Target, a bacterial dihydroneopterin aldolase: MKIFFEGLELETIIGLWDWERKEKRIILCDCIVEFDYQKSDAIEDTINYADLATSFRKIAQDQSYYLLERLLEDLKTFMHENIPQLLAYQIKLTKIDVLEHAKCCGVEDTWSKSNKHSI

Starting binder: GLRRYVRRHRRAVRQALAVYNSLSAAQKAEAQQMYKHIQLLARKLPRSLRRIRAASGSSARDRRERRLLIRLIAQRTRTLRIMREMLQEIRAQ

Predicted complex (target, then binder):
Amino acid sequence: MKIFFEGLELETIIGLWDWERKEKRIILCDCIVEFDYQKSDAIEDTINYADLATSFRKIAQDQSYYLLERLLEDLKTFMHENIPQLLAYQIKLTKIDVLEHAKCCGVEDTWSKSNKHSI
Amino acid sequence: GLRRYVRRHRRAVRQALAVYNSLSAAQKAEAQQMYKHIQLLARKLPRSLRRIRAASGSSARDRRERRLLIRLIAQRTRTLRIMREMLQEIRAQ
């Protein structure tokens, strides 16, 4: 089974510049998670996308970061530790207003159980 | 609505630039990276987000994108106000 959300608004302190350290800013998160819900007879083992989104927002709110990659690692760690029967995910964090000649920039990673790491 | 947030943003750009332009040459050199960031924030938001204003649609998608656009404009405005205060501190030295 796959669940997903797109354009989740995370608020966190992010970046290296002094003015970036003084307020939280919006980072957009897109996430798709695949898990084996059919191998569990327990309904409570099913992942709720709203609970996942709430947890991601709380992680971002409760911490501050210099690097977007570090926030991504915390979200990945949360999924590995808290999603029963996790099979795969794709996650992207997007930062707006960073590059003069681009719409946005960000980081993206994928992982699947059969392939330990995806890029 | 949206026009009010745009006007506030434009004012914040003008106010931050006014403080920067009042700095000495040495102070401007110290604030060079902040000035570059002010210029970045003065640019228009991505075209896809701005198009929601022109489309005048009332779909759930259009309302969501409009809310995001407003929040991004407000974020830019807050950052510009912070940078204006930092520029004022540099000027006072």

The target's site includes strand residues E9, E11, R25, I26 and L28, a patch spanning W17 to K24, and a loop running from I96 to K103. The binder meets it with helices 2 and 3. All structures and outcomes here are computed predictions, judged at the interface rather than measured. Each variant makes swaps in the template, the best binder so far, and is compared with it.

## Variant 1

Q: What do R64E, L68R and R76M do in helix 3?

A: Predicted affinity is much lower, and the binder cannot be placed reliably. In the template, R64 hydrogen-bonds to target G7's backbone, L68 rests against target L28, and R76 forms a salt bridge with target D97. Each replacement is chemically ill-suited to that job, so any could be responsible.

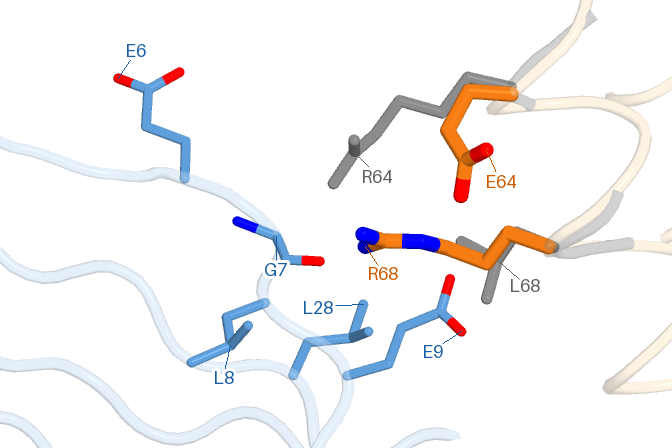
L68R and R64E overlaid on the earlier pose near target G7 and L28, with old side chains gray, new ones orange and target residues blue. In every panel, a dashed line is a polar contact in that particular model; a bond that most other predictions lack is treated as absent in the text.

## Variant 2

Q: How do R71Q, Q75I and M83Y, all in helix 3, fare?

A: They bring a large predicted loss and an uncertain pose. Glutamine lacks the charge R71 uses to pair with target E9 and E11, and isoleucine cannot supply Q75's hydrogen bond to target I26's backbone. Tyrosine adds bulk where M83 touches target W19.

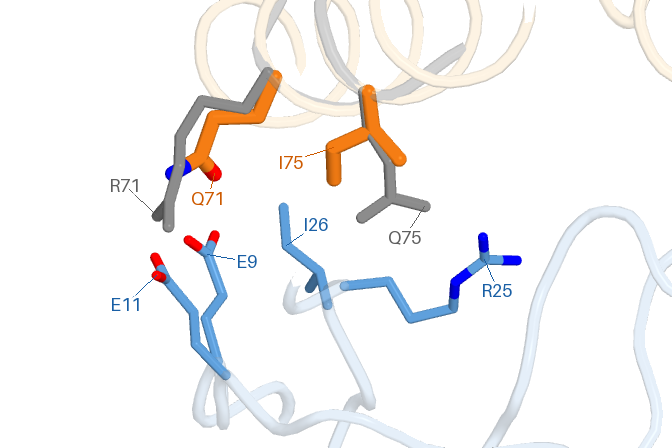
Q75I and R71Q overlaid on the earlier pose near target E9, E11 and I26.

## Variant 3

Q: What follows from K44R in helix 2 and M86E in helix 3?

A: This variant scores far above the template and replaces it. K44 had no steady contact, whereas R44 pairs with target D97 and hydrogen-bonds to the backbone of target L99, A102 and K103. Arginine's several hydrogen-bond donors plausibly suit this loop. Like methionine, E86 touches target D18 and W19; it adds a salt bridge to target K22, although D18's like charge is close. Neither swap is tested alone.

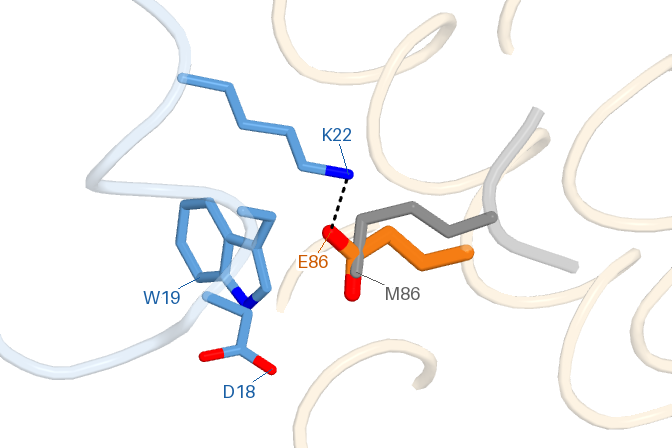
M86E beside target D18, W19 and K22.

## Variant 4

Q: What happens with L68M, I82E and E86G in helix 3?

A: The predicted loss is large, with no dependable pose. I82 sat against target W19, K22 and E23, so glutamate there may repel E23. Glycine removes E86's salt bridge and can loosen a helix, while methionine alters the side chain facing target E9 and L28.

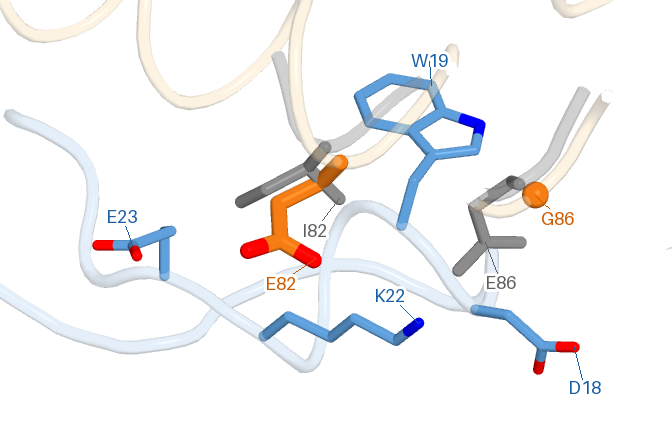
I82E and E86G near target D18, W19, K22 and E23.

## Variant 5

Q: How do the helix 3 swaps L72Q and R76K compare?

A: Predicted affinity is far lower. Q72 still touches target I96, but puts a polar group against a hydrophobic one. K76 keeps the salt bridge to target D97 without arginine's close packing, and binder L40 and L41 also lose D97. Charge alone may be insufficient at 76.

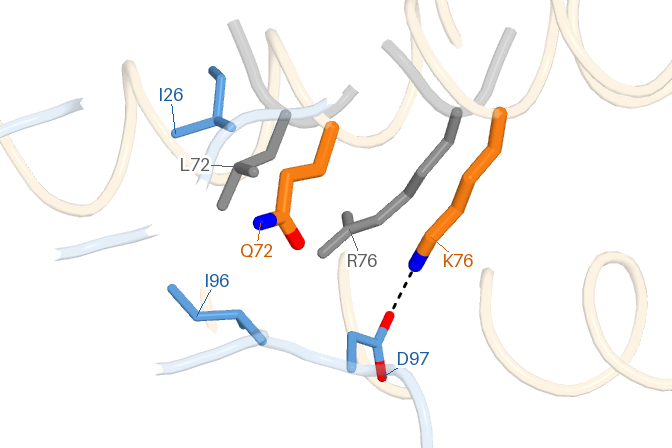
R76K and L72Q near target I96 and D97.

## Variant 6

Q: What comes of R71H, R76L and I82V in helix 3?

A: The variant scores far below the template, and its placement is unresolved. Mostly neutral histidine and nonpolar leucine are unlikely to replace the arginines' bridges to target E9, E11 and D97. Valine also offers target W19 less surface than isoleucine.

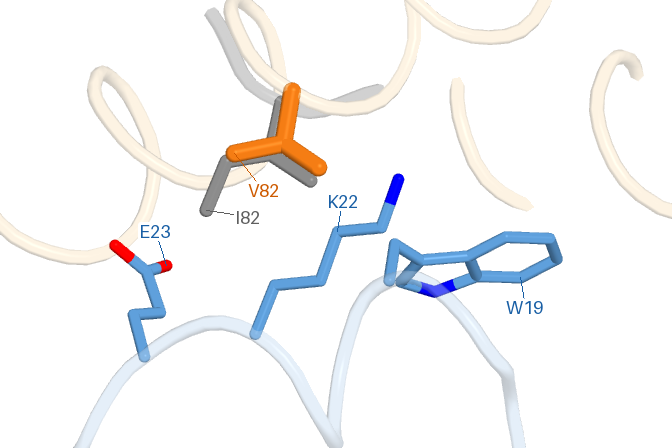
I82V near target W19, K22 and E23.

## Variant 7

Q: Where do R71G and I82T, both in helix 3, leave the design?

A: At a much lower predicted affinity. G71 gives up both salt bridges, to target E9 and E11, and the contact with target I26. The smaller T82 retains target W19 and K22 but no longer reaches E23. Losing two charge pairs is probably the greater cost.

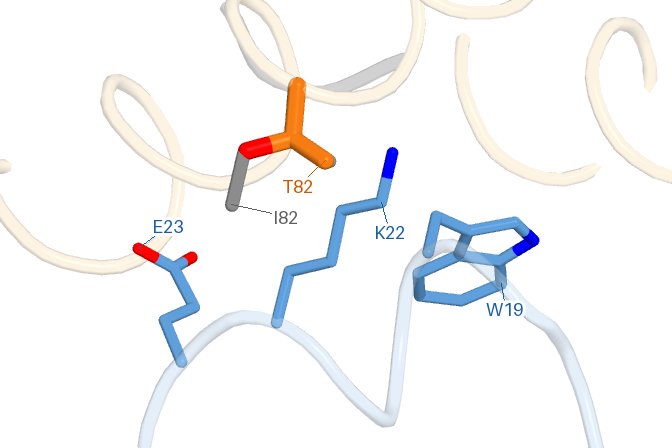
I82T beside target W19, K22 and E23.

## Variant 8

Q: What about H37Q and R44Q in helix 2, with E86A in helix 3?

A: A large predicted loss follows, and no trustworthy complex emerges. The swaps remove H37's ring from target W19 and the charges that paired R44 with target D97 and E86 with target K22. Their separate effects are unknown.

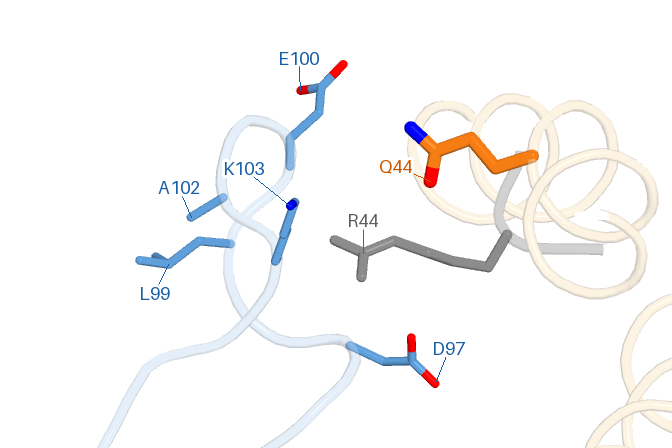
R44Q overlaid on the earlier pose near target D97, L99, A102 and K103.

## Variant 9

Q: How do L41G and R44E in helix 2 fare with E86W in helix 3?

A: Predicted affinity is far lower and the pose doubtful. L41 and R44 both met target D97; glycine has no side chain to offer, and glutamate probably repels it. Tryptophan at 86 trades the bridge to target K22 for bulk.

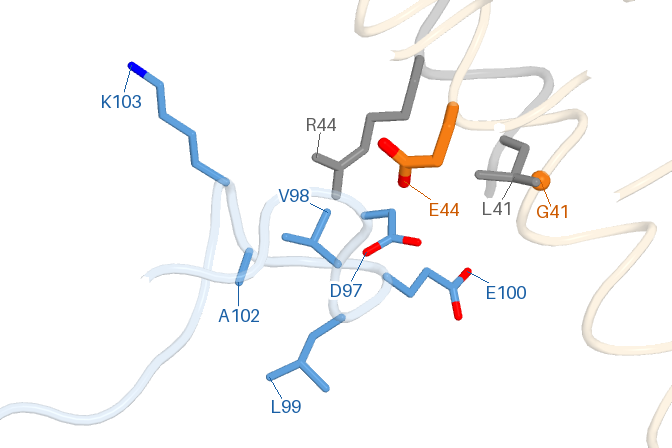
R44E and L41G near the target loop from D97 to K103.

## Variant 10

Q: What do Q33P in helix 2, S58G in a loop and Q88R in helix 3 do?

A: They give a predicted gain, and this becomes the template. P33 touches target W17 just as glutamine did, and positions 58 and 88 have no steady target contact before or after. Proline's ring may suit tryptophan, but the contacts do not explain the gain.

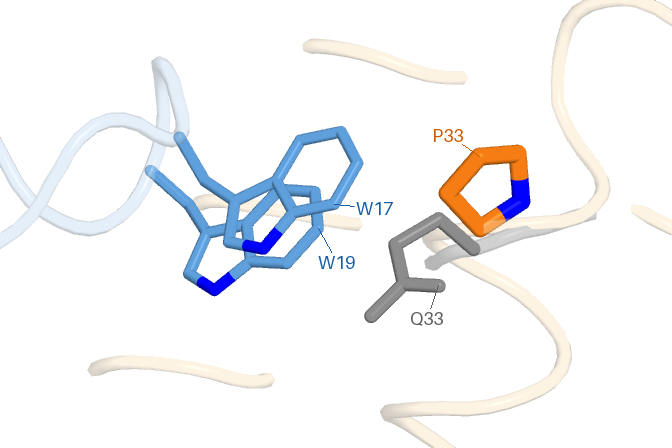
Q33P near target W17 and W19.

## Variant 11

Q: What results from A25P and Q39K in helix 2, plus R76S in helix 3?

A: The design scores far below the template. Binder positions 25 and 39 stay out of contact, while the short S76 loses target D97, as do binder L40 and L41. That points to R76S, although P25 could also disturb its helix.

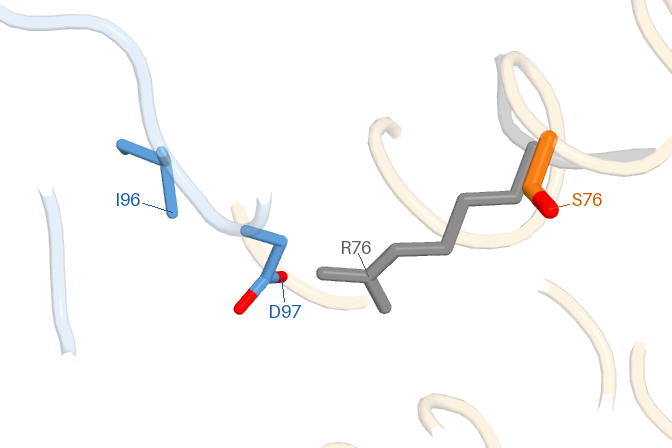
R76S near target I96 and D97.

## Variant 12

Q: How does L40F in helix 2 combine with R76H and E86A in helix 3?

A: Predicted affinity is much lower. F40 adds target V98 to leucine's contacts with D97, L99 and E100. However, H76 touches target D97 without a salt bridge, A86 loses its contacts, and binder R44 trades two backbone hydrogen bonds for one. Extra hydrophobic contact apparently cannot compensate.

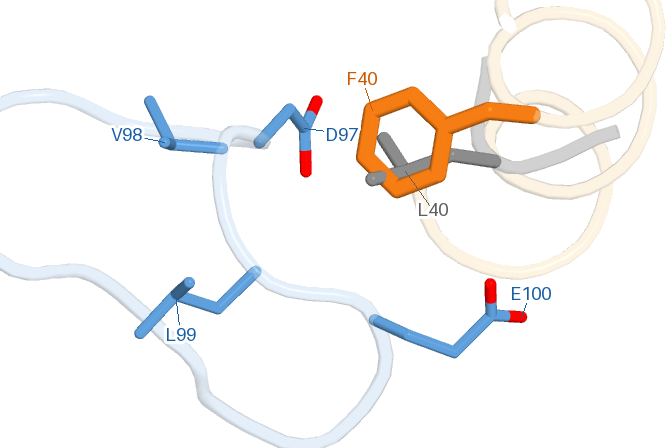
L40F beside target D97, V98, L99 and E100.

## Variant 13

Q: What happens with R44Y in helix 2, and R78K and E86L in helix 3?

A: There is a large predicted loss. Y44 keeps only the hydrogen bond to target L99's backbone and touches D97 without pairing charges. K78 and L86 stay in contact but lose their bridges to target E23 and K22, respectively. The missing polar interactions probably matter together.

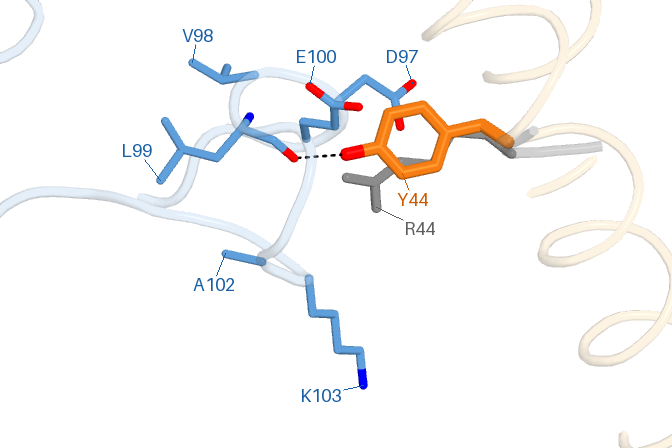
R44Y beside the target loop from D97 to K103.

## Variant 14

Q: How does H37L in helix 2 fare with L68K and R71Q in helix 3?

A: It scores far below the template, without a credible binding position. Lysine puts charge where L68 touched hydrophobic target I26 and L28, and glutamine removes the charge facing target E9 and E11. Leucine at 37 also takes a ring away from target W19.

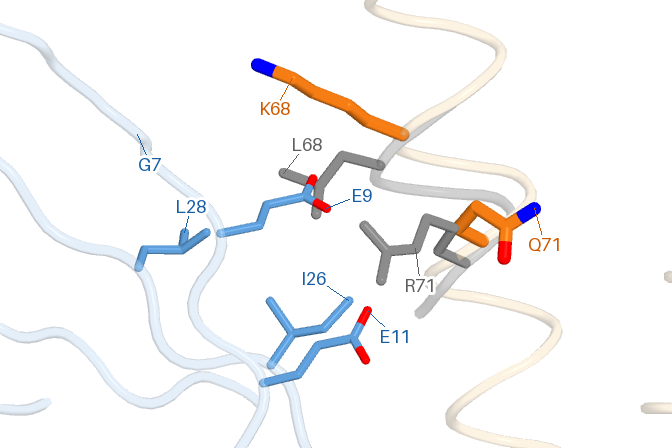
L68K and R71Q near target E9, E11, I26 and L28.

## Variant 15

Q: What do L40Y and R44K in helix 2 do alongside L72M in helix 3?

A: Predicted affinity is far lower. Y40 gains hydrogen bonds to the backbone of target D97 and V98 but loses L99, and M72 still touches target I96. K44 bridges to target D97 but makes none of arginine's backbone hydrogen bonds. Together with variant 3, this suggests that 44 needs more than positive charge.

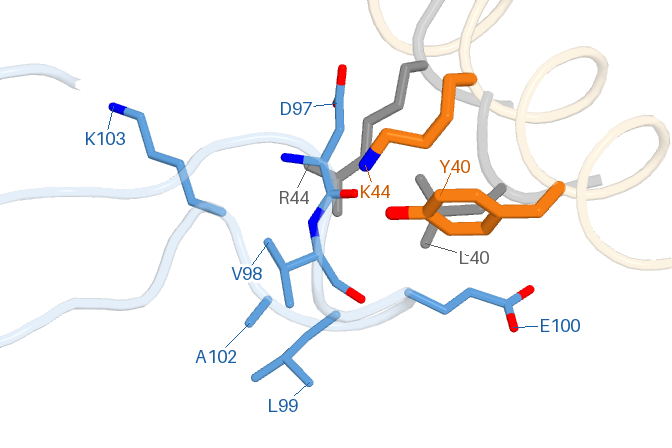
L40Y and R44K beside the target loop from D97 to K103.

## Variant 16

Q: What follows from L40P in helix 2, with R71K and R76E in helix 3?

A: The predicted loss is large. P40 and E76 both lose contact with the target loop, and proline may distort the helix. K71 keeps target E9 and I26 but misses E11, suggesting that arginine's broader charged tip better spans two acids.

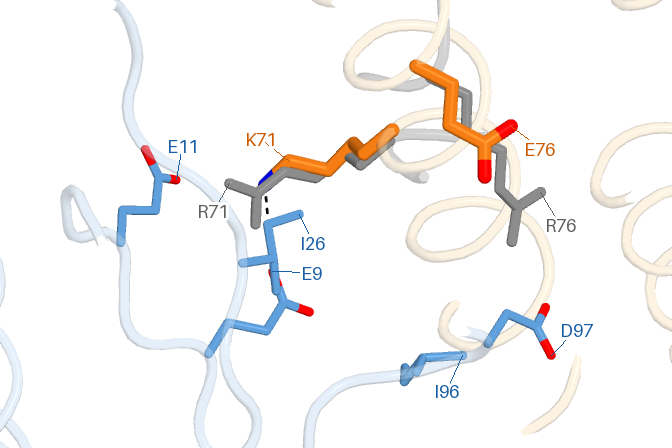
R71K and R76E near target E9, E11 and D97.

## Variant 17

Q: How does L40F in helix 2 fare with E65A and R76E in helix 3?

A: It scores far below the template. F40 gains target V98 but loses D97, and position 65 has no steady contact either way. E76 puts a negative charge near target D97, so a salt bridge turning into repulsion is the likeliest cause.

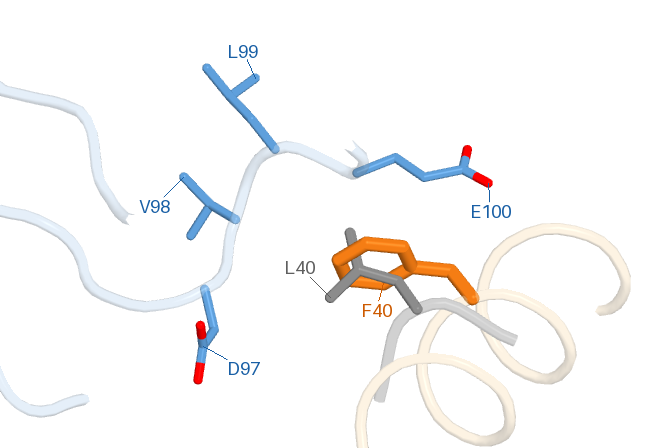
L40F near target D97, V98, L99 and E100.

## Variant 18

Q: What comes of L69Q, E86M and L87M in helix 3?

A: Predicted affinity is higher, and the swaps are kept. The restored M86 lies against target D18, W19 and K22, giving up glutamate's salt bridge and backbone hydrogen bond but removing the like charge near D18. Binder P33 now also reaches target W19. Positions 69 and 87 make no steady contact, and no swap is isolated. Still, methionine's return hints that K44R drove variant 3's gain.

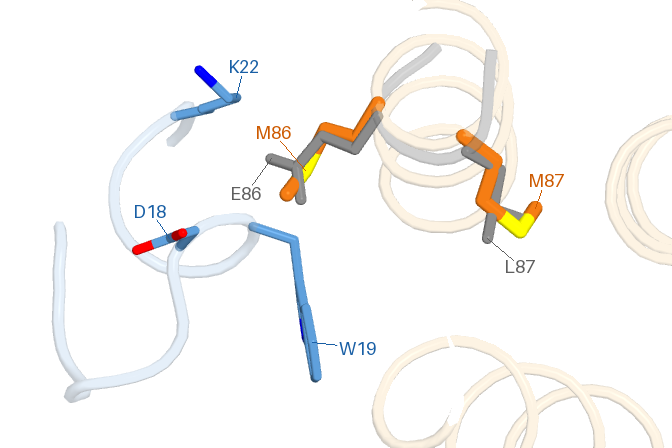
E86M and L87M near target D18, W19 and K22.

## The resulting binder

Variant 18 is the best overall, with a confidently modelled interface and a predicted affinity far above the start. It carries Q33P, K44R, S58G, L69Q, L87M and Q88R.

Final binder: GLRRYVRRHRRAVRQALAVYNSLSAAQKAEAQPMYKHIQLLARRLPRSLRRIRAASGGSARDRRERRLQIRLIAQRTRTLRIMREMMREIRAQ

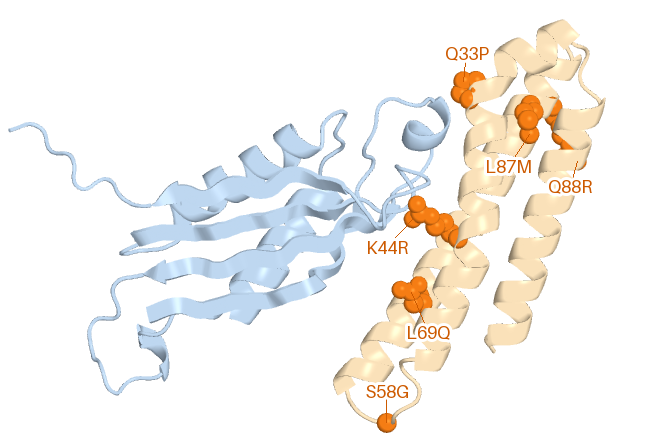
The final complex, with the target pale blue, the binder pale orange and changed side chains as orange spheres.

## What this target wants

The predictions favor arginines facing the target's acids. Binder R44 and R76 share target D97, with R44 also bonding to the loop's backbone, and binder R71 spans target E9 and E11. Every variant replacing one of these three scores far below its template, even with lysine, although other swaps always come along. Binder R43 and R78 add bridges to target E100 and E23, while Q75 and T79 hydrogen-bond to target I26's backbone and E23.

The favored design surrounds these with mostly nonpolar contacts. Binder P33, M34, H37, I82, M83 and M86 enclose target W19, leucines 40, 41 and 72 line the target loop, and L68 covers target L28. Position 86 accommodates methionine or glutamate.

The predictions argue against acids facing target D97, shorter or neutral replacements for the key arginines, and charge at binder 68 or 82. Aromatic residues at binder 40 make new contacts but never offset the accompanying swaps.